Designing an antibody against an Actinomycetes helix-turn-helix domain-containing protein

Target sequence: MSGFEKVQVGASGSTVSVEEAAHMLGIGRTLAYRLAAAGELPVPVVRIGRKLRIPAAPLRALLGLEPGEA

Starting Fv, with VH and VL each numbered sequentially: VH: QVQLQQSGSELVRPGASVKLSCKASGYSSTGGPTHWVKQRPGQGLEWIGTIFPPSGTAYYDEKFKNKATLTVDTSSSTAFMQLSSLTSEDSAVYFCTRQIYNRDDRHNETYWGQGTLVTVSA VL: QAVVTQESALTTSPGETVTLTCRSSTGEVTDGNGANWVQEKPDHFFTGLIGDASYRMPGVPARFSGSLIGHKAALTITGAQTEDESVYFCALDDDDTRVFGGGTKLTVL

Structure prediction before any mutation:
Amino acid sequence: MSGFEKVQVGASGSTVSVEEAAHMLGIGRTLAYRLAAAGELPVPVVRIGRKLRIPAAPLRALLGLEPGEA
Amino acid sequence: QVQLQQSGSELVRPGASVKLSCKASGYSSTGGPTHWVKQRPGQGLEWIGTIFPPSGTAYYDEKFKNKATLTVDTSSSTAFMQLSSLTSEDSAVYFCTRQIYNRDDRHNETYWGQGTLVTVSA
Amino acid sequence: QAVVTQESALTTSPGETVTLTCRSSTGEVTDGNGANWVQEKPDHFFTGLIGDASYRMPGVPARFSGSLIGHKAALTITGAQTEDESVYFCALDDDDTRVFGGGTKLTVL
Repeated sequence: MSGFEKVQVGASGSTVSVEEAAHMLGIGRTLAYRLAAAGELPVPVVRIGRKLRIPAAPLRALLGLEPGEA
Repeated sequence: QVQLQQSGSELVRPGASVKLSCKASGYSSTGGPTHWVKQRPGQGLEWIGTIFPPSGTAYYDEKFKNKATLTVDTSSSTAFMQLSSLTSEDSAVYFCTRQIYNRDDRHNETYWGQGTLVTVSA
Repeated sequence: QAVVTQESALTTSPGETVTLTCRSSTGEVTDGNGANWVQEKPDHFFTGLIGDASYRMPGVPARFSGSLIGHKAALTITGAQTEDESVYFCALDDDDTRVFGGGTKLTVL
């Protein structure tokens, strides 16, 4: 992302993949996808097109990250 | 400095319940998961379940779904595990372990409590 | 449910390099399994060493490193020391559970 993409895709509607959210939450990718599909992740999950995405702001708030932190 | 302080040892009778606690300090956020782990004498580690504050969302290994209940009090940074209908098979050391996201390194740090000994005896 | 397998025991000598492995019965260990390595010292004292397969915890000596080798997670101690004599557990996130290996007892003679 940072080294090859200067444009913040989704900065205004910032979301991350379920896999990226899993990494930040400290759980495995497989578990994260199951929880996301079941609506059981501790953060909101939204459908954008055919993909499940996780809004970045609620995820950062859950983890205590400052605004603008990755 | 992150520290996980667990409650003191328990000596209890079969059929009783106990509630174990795990208080986190040295951490300004409550967002990371807390895992609970069982270690019986001469045996390895068994994952019991995981809870996410502040939502209180919890998920469990199948073997512990009817044994353990995980809760959290975010105002005190304390996670709890209640063990019900105790038998001698529940005698073990129980650990809490917590993951805390390090924003600079972009990885989770893992911390362990000191363990709580639960002894179930007639 | 996955079974996570580690060597039951390994013996090394001070100054030698030793590698502990961690495999899953369900397939290759990948970044998605979030391999964690933890050291159990006497009196049930657990210290996290490695997360995300290769991330060394702050304060953990640089001689400890984690990697994915072939189909396994690996913990390598480069230049083992006598205080490294311990039991080492790996944990993998597999399906909707976290599964611990049986632990490797490392003896440093």

All structures and binding changes here are computational predictions rather than measurements.

1. Problem: VH Pro33, in CDR-H1, rests against target Leu25. Which way does predicted affinity move with VH P33S? Solution: Downward, so the starting design remains the parent sequence. No reliable pose emerges to explain why, though this setting may need proline's packing or rigidity.

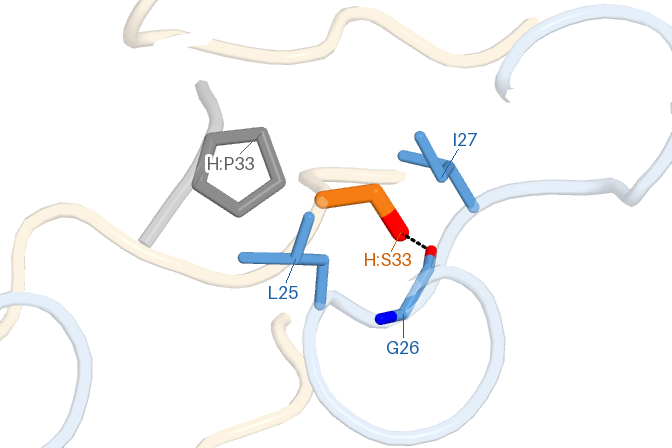
VH P33S near target Leu25, Gly26 and Ile27, with the old side chain gray, the new orange and the target blue. Dashes in these pictures mark polar contacts in a single prediction; only those that persist from model to model count as bonds in the text.

2. Problem: VH Gly32 (CDR-H1) grazes target Leu63, while VL Asp96 (CDR-L3) touches target Leu31 and salt-bridges Arg34. Do VH G32R and VL D96F make the binder stick better? Solution: No, predicted binding worsens. The pose is uncertain, and either mutation could be responsible.

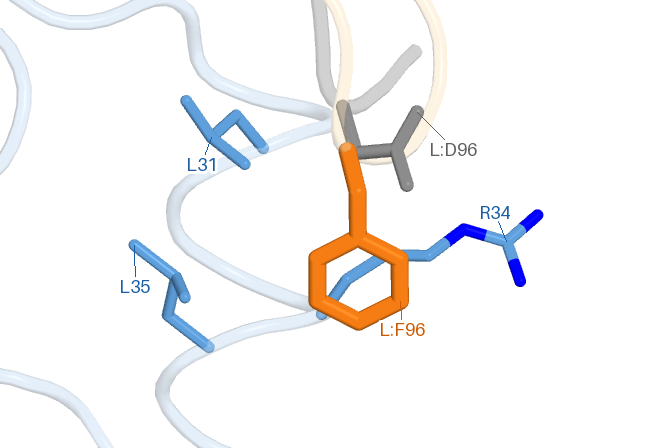
VL D96F near target Leu31, Arg34 and Leu35.

3. Problem: VH Phe52 (CDR-H2) contacts target Leu25, Ile27 and Pro42, and VL Asp96 pairs with target Arg34. Are VH F52Y and VL D96Y worth keeping? Solution: No, predicted binding falls sharply. Without a dependable pose, a buried hydroxyl and a lost charge pair are only possible causes.

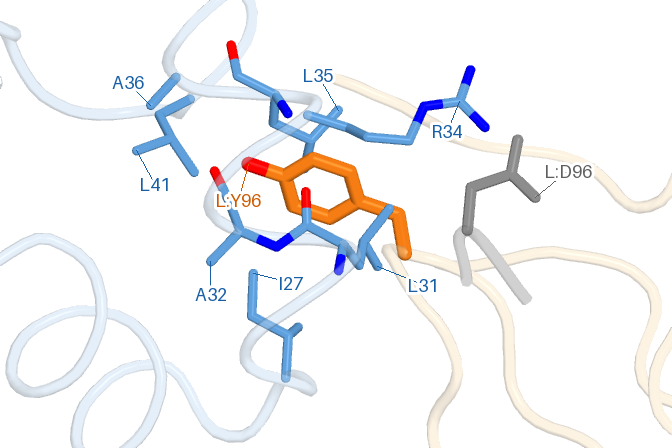
VL D96Y laid onto the parent's pose, near target Leu31 and Arg34.

4. Problem: VH Tyr101 (CDR-H3) lies against target Met24 and Leu65. Where does VH Y101A take predicted affinity? Solution: Far downward. No convincing pose results, but alanine is probably too short to cover these hydrophobic residues.

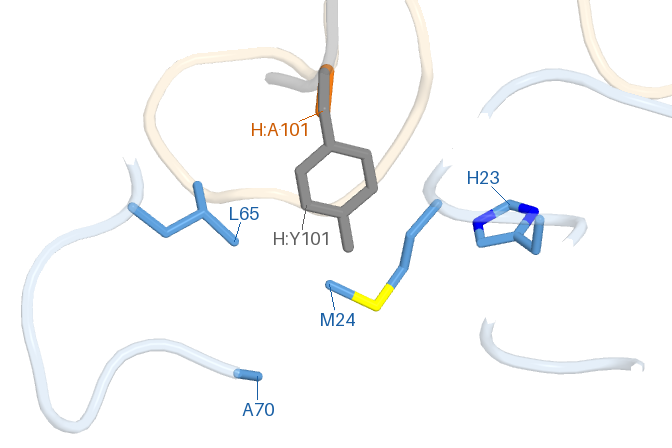
VH Y101A laid onto the parent's pose, near target Met24 and Leu65.

5. Problem: VH His107 (CDR-H3) touches target His23, and VL Asp93 (CDR-L3) hydrogen-bonds to target Gly28's backbone. Do VH H107N and VL D93W tighten binding? Solution: Yes, predicted binding improves greatly, and this candidate becomes the parent sequence. The asparagine only brushes His23, while the tryptophan covers target Ile27, Gly28 and Leu31 and bonds to Gly26's backbone. A broad ring with a hydrogen-bond donor plausibly suits this patch, though neither mutation is tested alone.

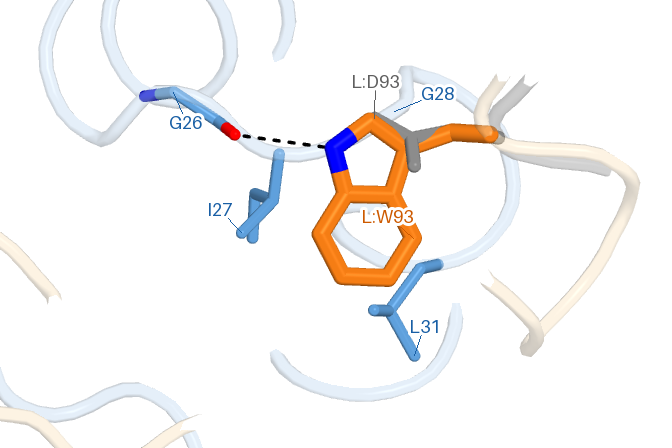
VL D93W near target Gly26, Ile27, Gly28 and Leu31.

6. Problem: In CDR-H2, VH Thr50 makes no lasting contact, while VH Phe52 meets target Leu25, Ile27 and Pro42. Should VH T50V and F52L be adopted? Solution: Yes, modelled binding improves, and both carry forward. The leucine contacts target Leu35 and Pro42, the valine skims Ile27 and Leu31, and VH His35 gains a bond to target Gly26's backbone. Aliphatic side chains may fit this nonpolar surface better, despite two hydrogen bonds lost elsewhere.

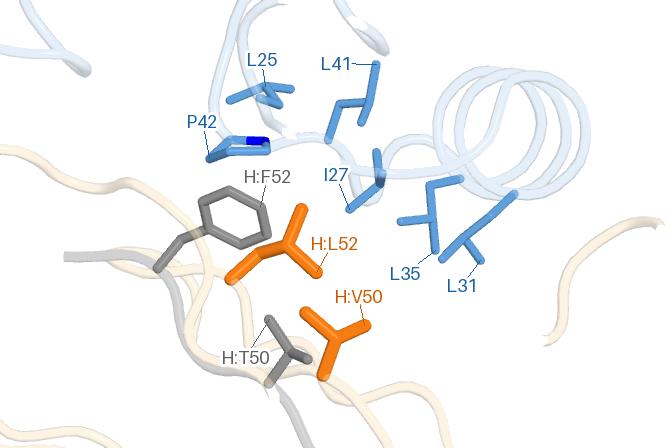
VH T50V and F52L near target Ile27, Leu31, Leu35 and Pro42.

7. Problem: VH Gly31 (CDR-H1) shares a backbone hydrogen bond with target Leu62, VH Pro33 contacts target Leu25 and Ile27, and VH Arg103 (CDR-H3) grazes target Leu65. How does predicted affinity move with VH G31S, P33S and R103N? Solution: Upward, giving a new parent sequence. VH Ser31 meets target Leu63, VH Ser33 bonds to the target backbone at Leu25 and Gly26, and VH Asn103 bonds to target Arg60 and touches Leu65. P33S alone hurts the starting design, so its effect apparently depends on context or is outweighed here.

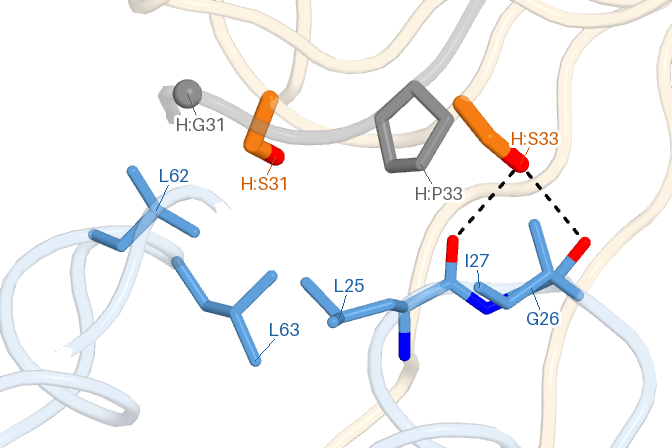
VH G31S and P33S near target Leu25, Gly26, Leu62 and Leu63.

8. Problem: VH Ser33 bonds to the target backbone at Leu25 and Gly26, as VH Asn108 (CDR-H3) does at His23. Do VH S33N and N108T strengthen the grip? Solution: No, predicted binding weakens. The threonine keeps the His23 bond, but the new asparagine bonds only to Leu25, and VH Val50 leaves target Ile27. The longer side chain may fit less neatly, though the effects are not separated.

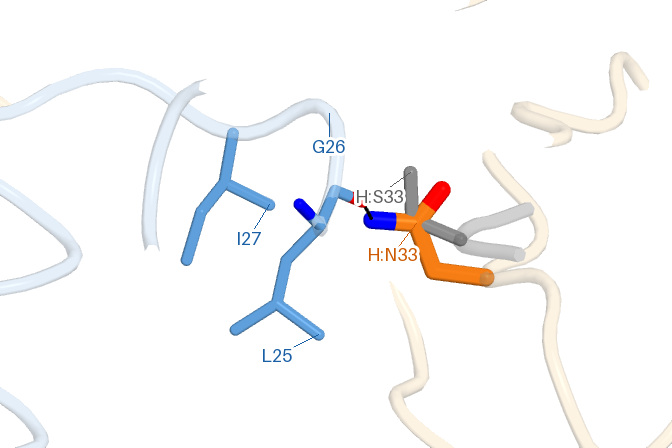
VH S33N near target Leu25, Gly26 and Ile27.

9. Problem: VH Ser31 touches target Leu63, and VL Asp96 contacts target Leu31 and pairs with Arg34. Are VH S31G and VL D96N worth adopting? Solution: Not especially; predicted binding barely changes, and the parent sequence stays. The glycine makes little contact, while the asparagine trades the salt bridge for a bond to Leu31's backbone, suggesting the charge is replaceable.

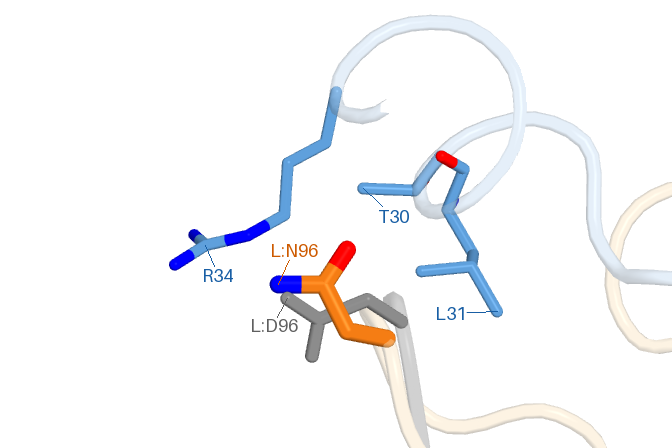
VL D96N near target Thr30, Leu31 and Arg34.

10. Problem: VH Leu52 sits against target Ile27 and Pro42, and VL Asp52 (CDR-L2) against target His23. Which way do VH L52N and VL D52R send predicted affinity? Solution: Steeply downward. The pose shifts, with the asparagine bonding to target Leu25's backbone and the arginine pairing with target Glu20. These gains probably cannot repay CDR-H2's lost hydrophobic packing, although either mutation may contribute.

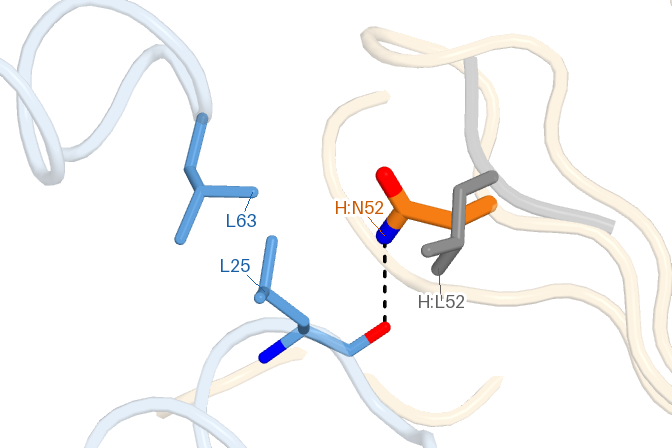
VH L52N near target Leu25 and Leu63, with the parent laid onto the new pose.

11. Problem: In CDR-H2, VH Pro53 skims target Pro42 and Leu62, and VH Pro54 rests on that leucine. Do VH P53I and P54R help the binder hold on? Solution: No, computed binding declines. The arginine contacts Leu62 and bonds to its backbone, but the isoleucine finds no stable partner, and contacts with target Ile27 and His23 are lost elsewhere. Replacing both prolines may reshape the loop.

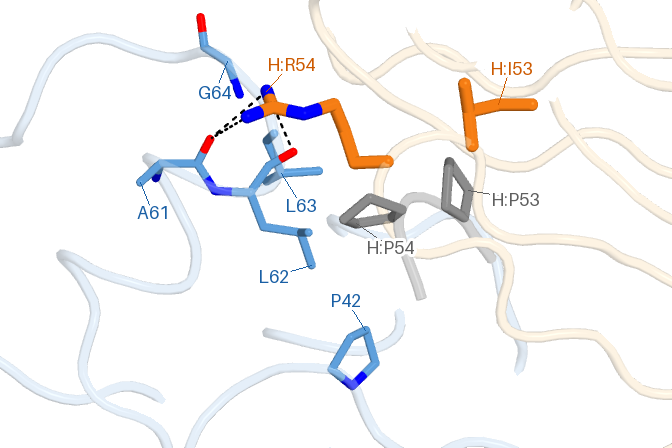
VH P53I and P54R near target Pro42 and Leu62.

12. Problem: VH Pro54 touches target Leu62, and VH Asn108 bonds to target His23's backbone. Would VH P54R and N108W earn a place? Solution: Not really; predicted binding is about level, so neither is kept. The arginine lies against Leu62 and the tryptophan against His23, where new packing may offset lost hydrogen bonds. This hints that P53I causes the previous decline.

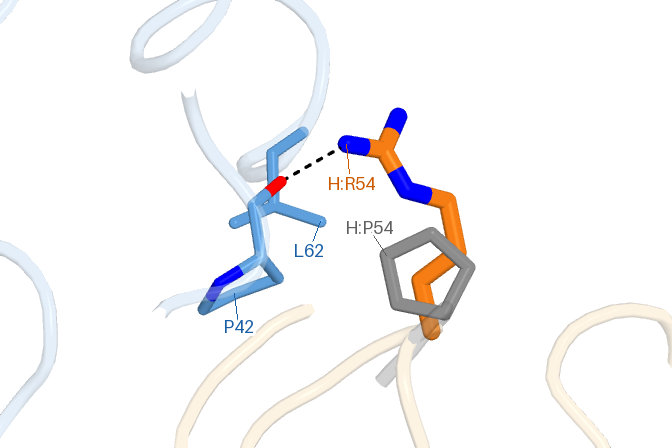
VH P54R near target Pro42 and Leu62.

13. Problem: VH His35 (CDR-H1) bonds to target Gly26's backbone, VL Trp93 covers target Ile27, Gly28 and Leu31, and VL Asp96 pairs with target Arg34. Where does predicted affinity go with VH H35S plus VL W93Y and D96L? Solution: Far downward. The serine loses the bond, the tyrosine misses Leu31, and the leucine touches target Thr30, Leu31 and Arg34 without a salt bridge. Any of these losses could matter.

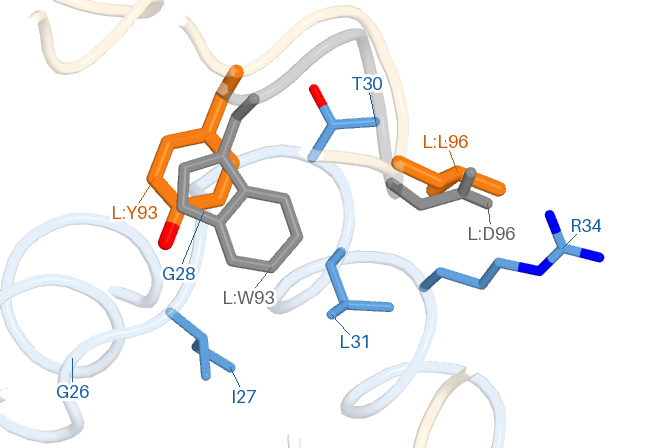
VL W93Y and D96L near target Ile27, Gly28, Leu31 and Arg34.

14. Problem: VH Pro54 still rests on target Leu62. Does VH P54G make the binder stick better? Solution: Yes, predicted binding improves, and this candidate becomes the parent sequence. Glycine hardly reaches Leu62, but VH Pro53 now settles against target Leu25 and Leu62, and VH Ser29 against target Gly64. A freer backbone probably seats these residues better, although VH Ser33 loses its bond to target Gly26.

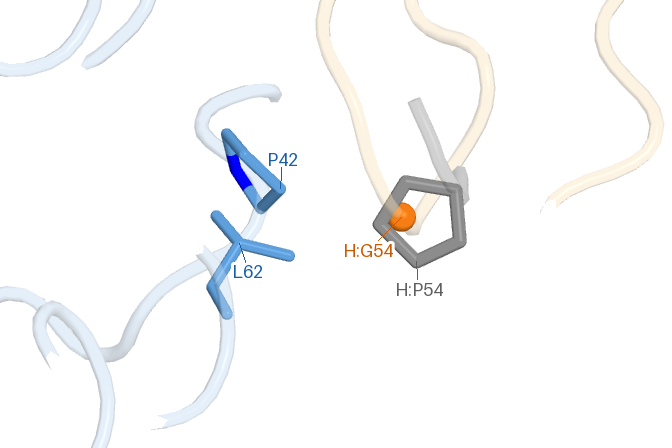
VH P54G near target Pro42 and Leu62.

15. Problem: VH Gly54 only brushes target Leu62. Is VH G54L worth keeping? Solution: No, modelled binding drops sharply. The leucine does contact Leu62, but the pose shifts, and VH Ser29 and Ser31 lose their bonds to the target backbone. Leucine's bulk or narrower backbone freedom likely unseats CDR-H1.

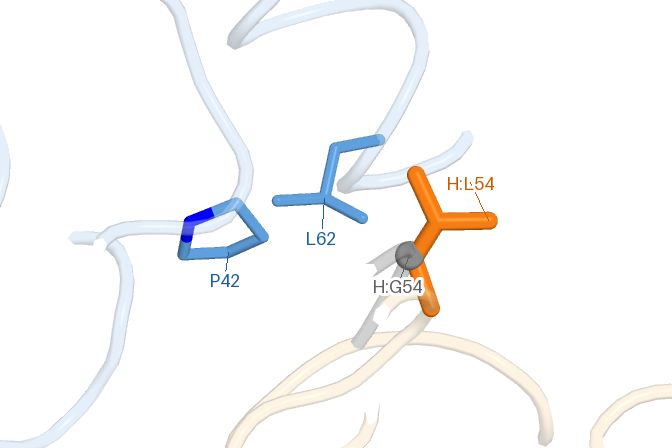
VH G54L near target Pro42 and Leu62.

16. Problem: VH Ser31 engages target Leu62 and Leu63, VH Val50 touches target Ile27, and VH Tyr101 covers target Met24 and Leu65. How does predicted affinity respond to VH S31A, V50E and Y101F? Solution: It plunges. No trustworthy pose is available, so a charge beside Ile27 and the two deleted hydroxyls all remain suspects.

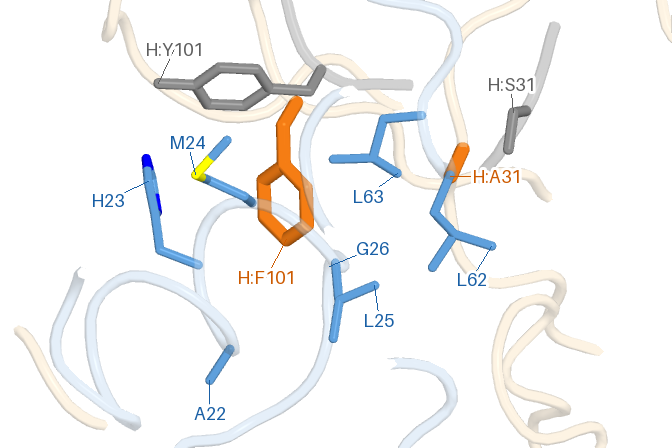
VH S31A and Y101F laid onto the parent's pose, near target Met24, Leu62 and Leu63.

17. Problem: VH Tyr101 contacts target Met24 and Leu65. Does VH Y101I improve the hold? Solution: No, predicted binding worsens. Isoleucine keeps both contacts, but VH Ser29 and Ser31 lose their hydrogen bonds, and VH Arg106 approaches the like-charged target Arg60. Tyrosine's size and shape may help position the surrounding loops.

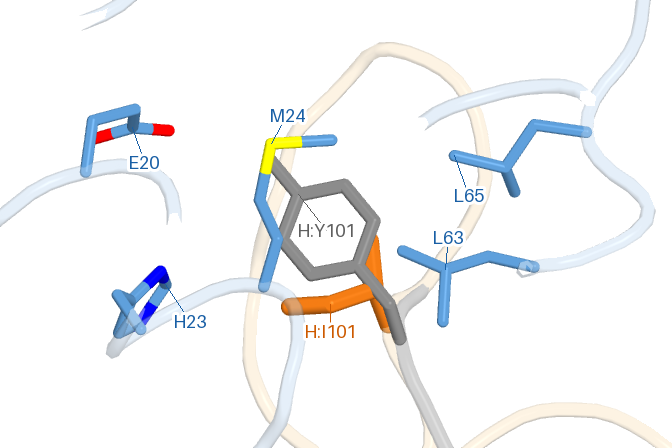
VH Y101I near target Met24, Leu63 and Leu65.

Candidate 14 is the best overall, with a confidently modelled interface and far better predicted binding than the start. It carries VH G31S, P33S, T50V, F52L, P54G, R103N and H107N, plus VL D93W.

Final sequence: VH: QVQLQQSGSELVRPGASVKLSCKASGYSSTSGSTHWVKQRPGQGLEWIGVILPGSGTAYYDEKFKNKATLTVDTSSSTAFMQLSSLTSEDSAVYFCTRQIYNNDDRNNETYWGQGTLVTVSA VL: QAVVTQESALTTSPGETVTLTCRSSTGEVTDGNGANWVQEKPDHFFTGLIGDASYRMPGVPARFSGSLIGHKAALTITGAQTEDESVYFCALWDDDTRVFGGGTKLTVL

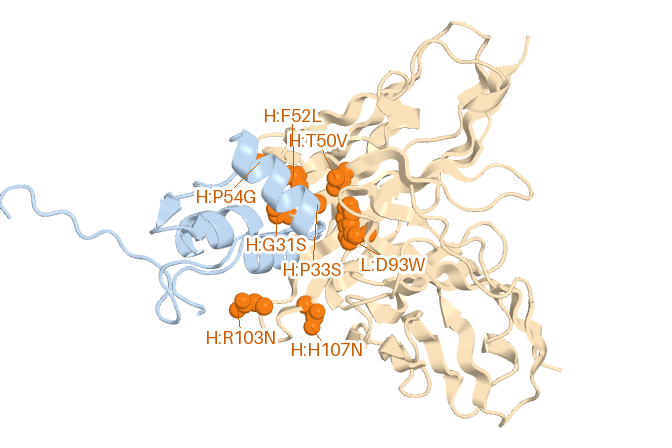
The final complex, with the target pale blue, the binder pale orange and the side chains that differ from the start as orange spheres.

The predictions favor hydrophobic cover for target Ile27, Leu31, Leu35 and Pro42, supplied by VL Trp93 and the aliphatic VH Val50 and Leu52, along with VH Tyr101 against target Met24 and Leu65. They also favor polar partners for the target's exposed backbone: VH Ser29, Ser31, Ser33, His35 and Asn108. Many of these residues are assessed only in combination. Near target Leu62, VH Pro53 followed by glycine fares best, while VL position 96 appears to accept aspartate or asparagine.

The predictions disfavor shrinking VH Tyr101 or placing leucine at VH 54. Less certainly, they disfavor charge at VH 50, polar groups at VH 52 and large hydrophobic residues at VL 96.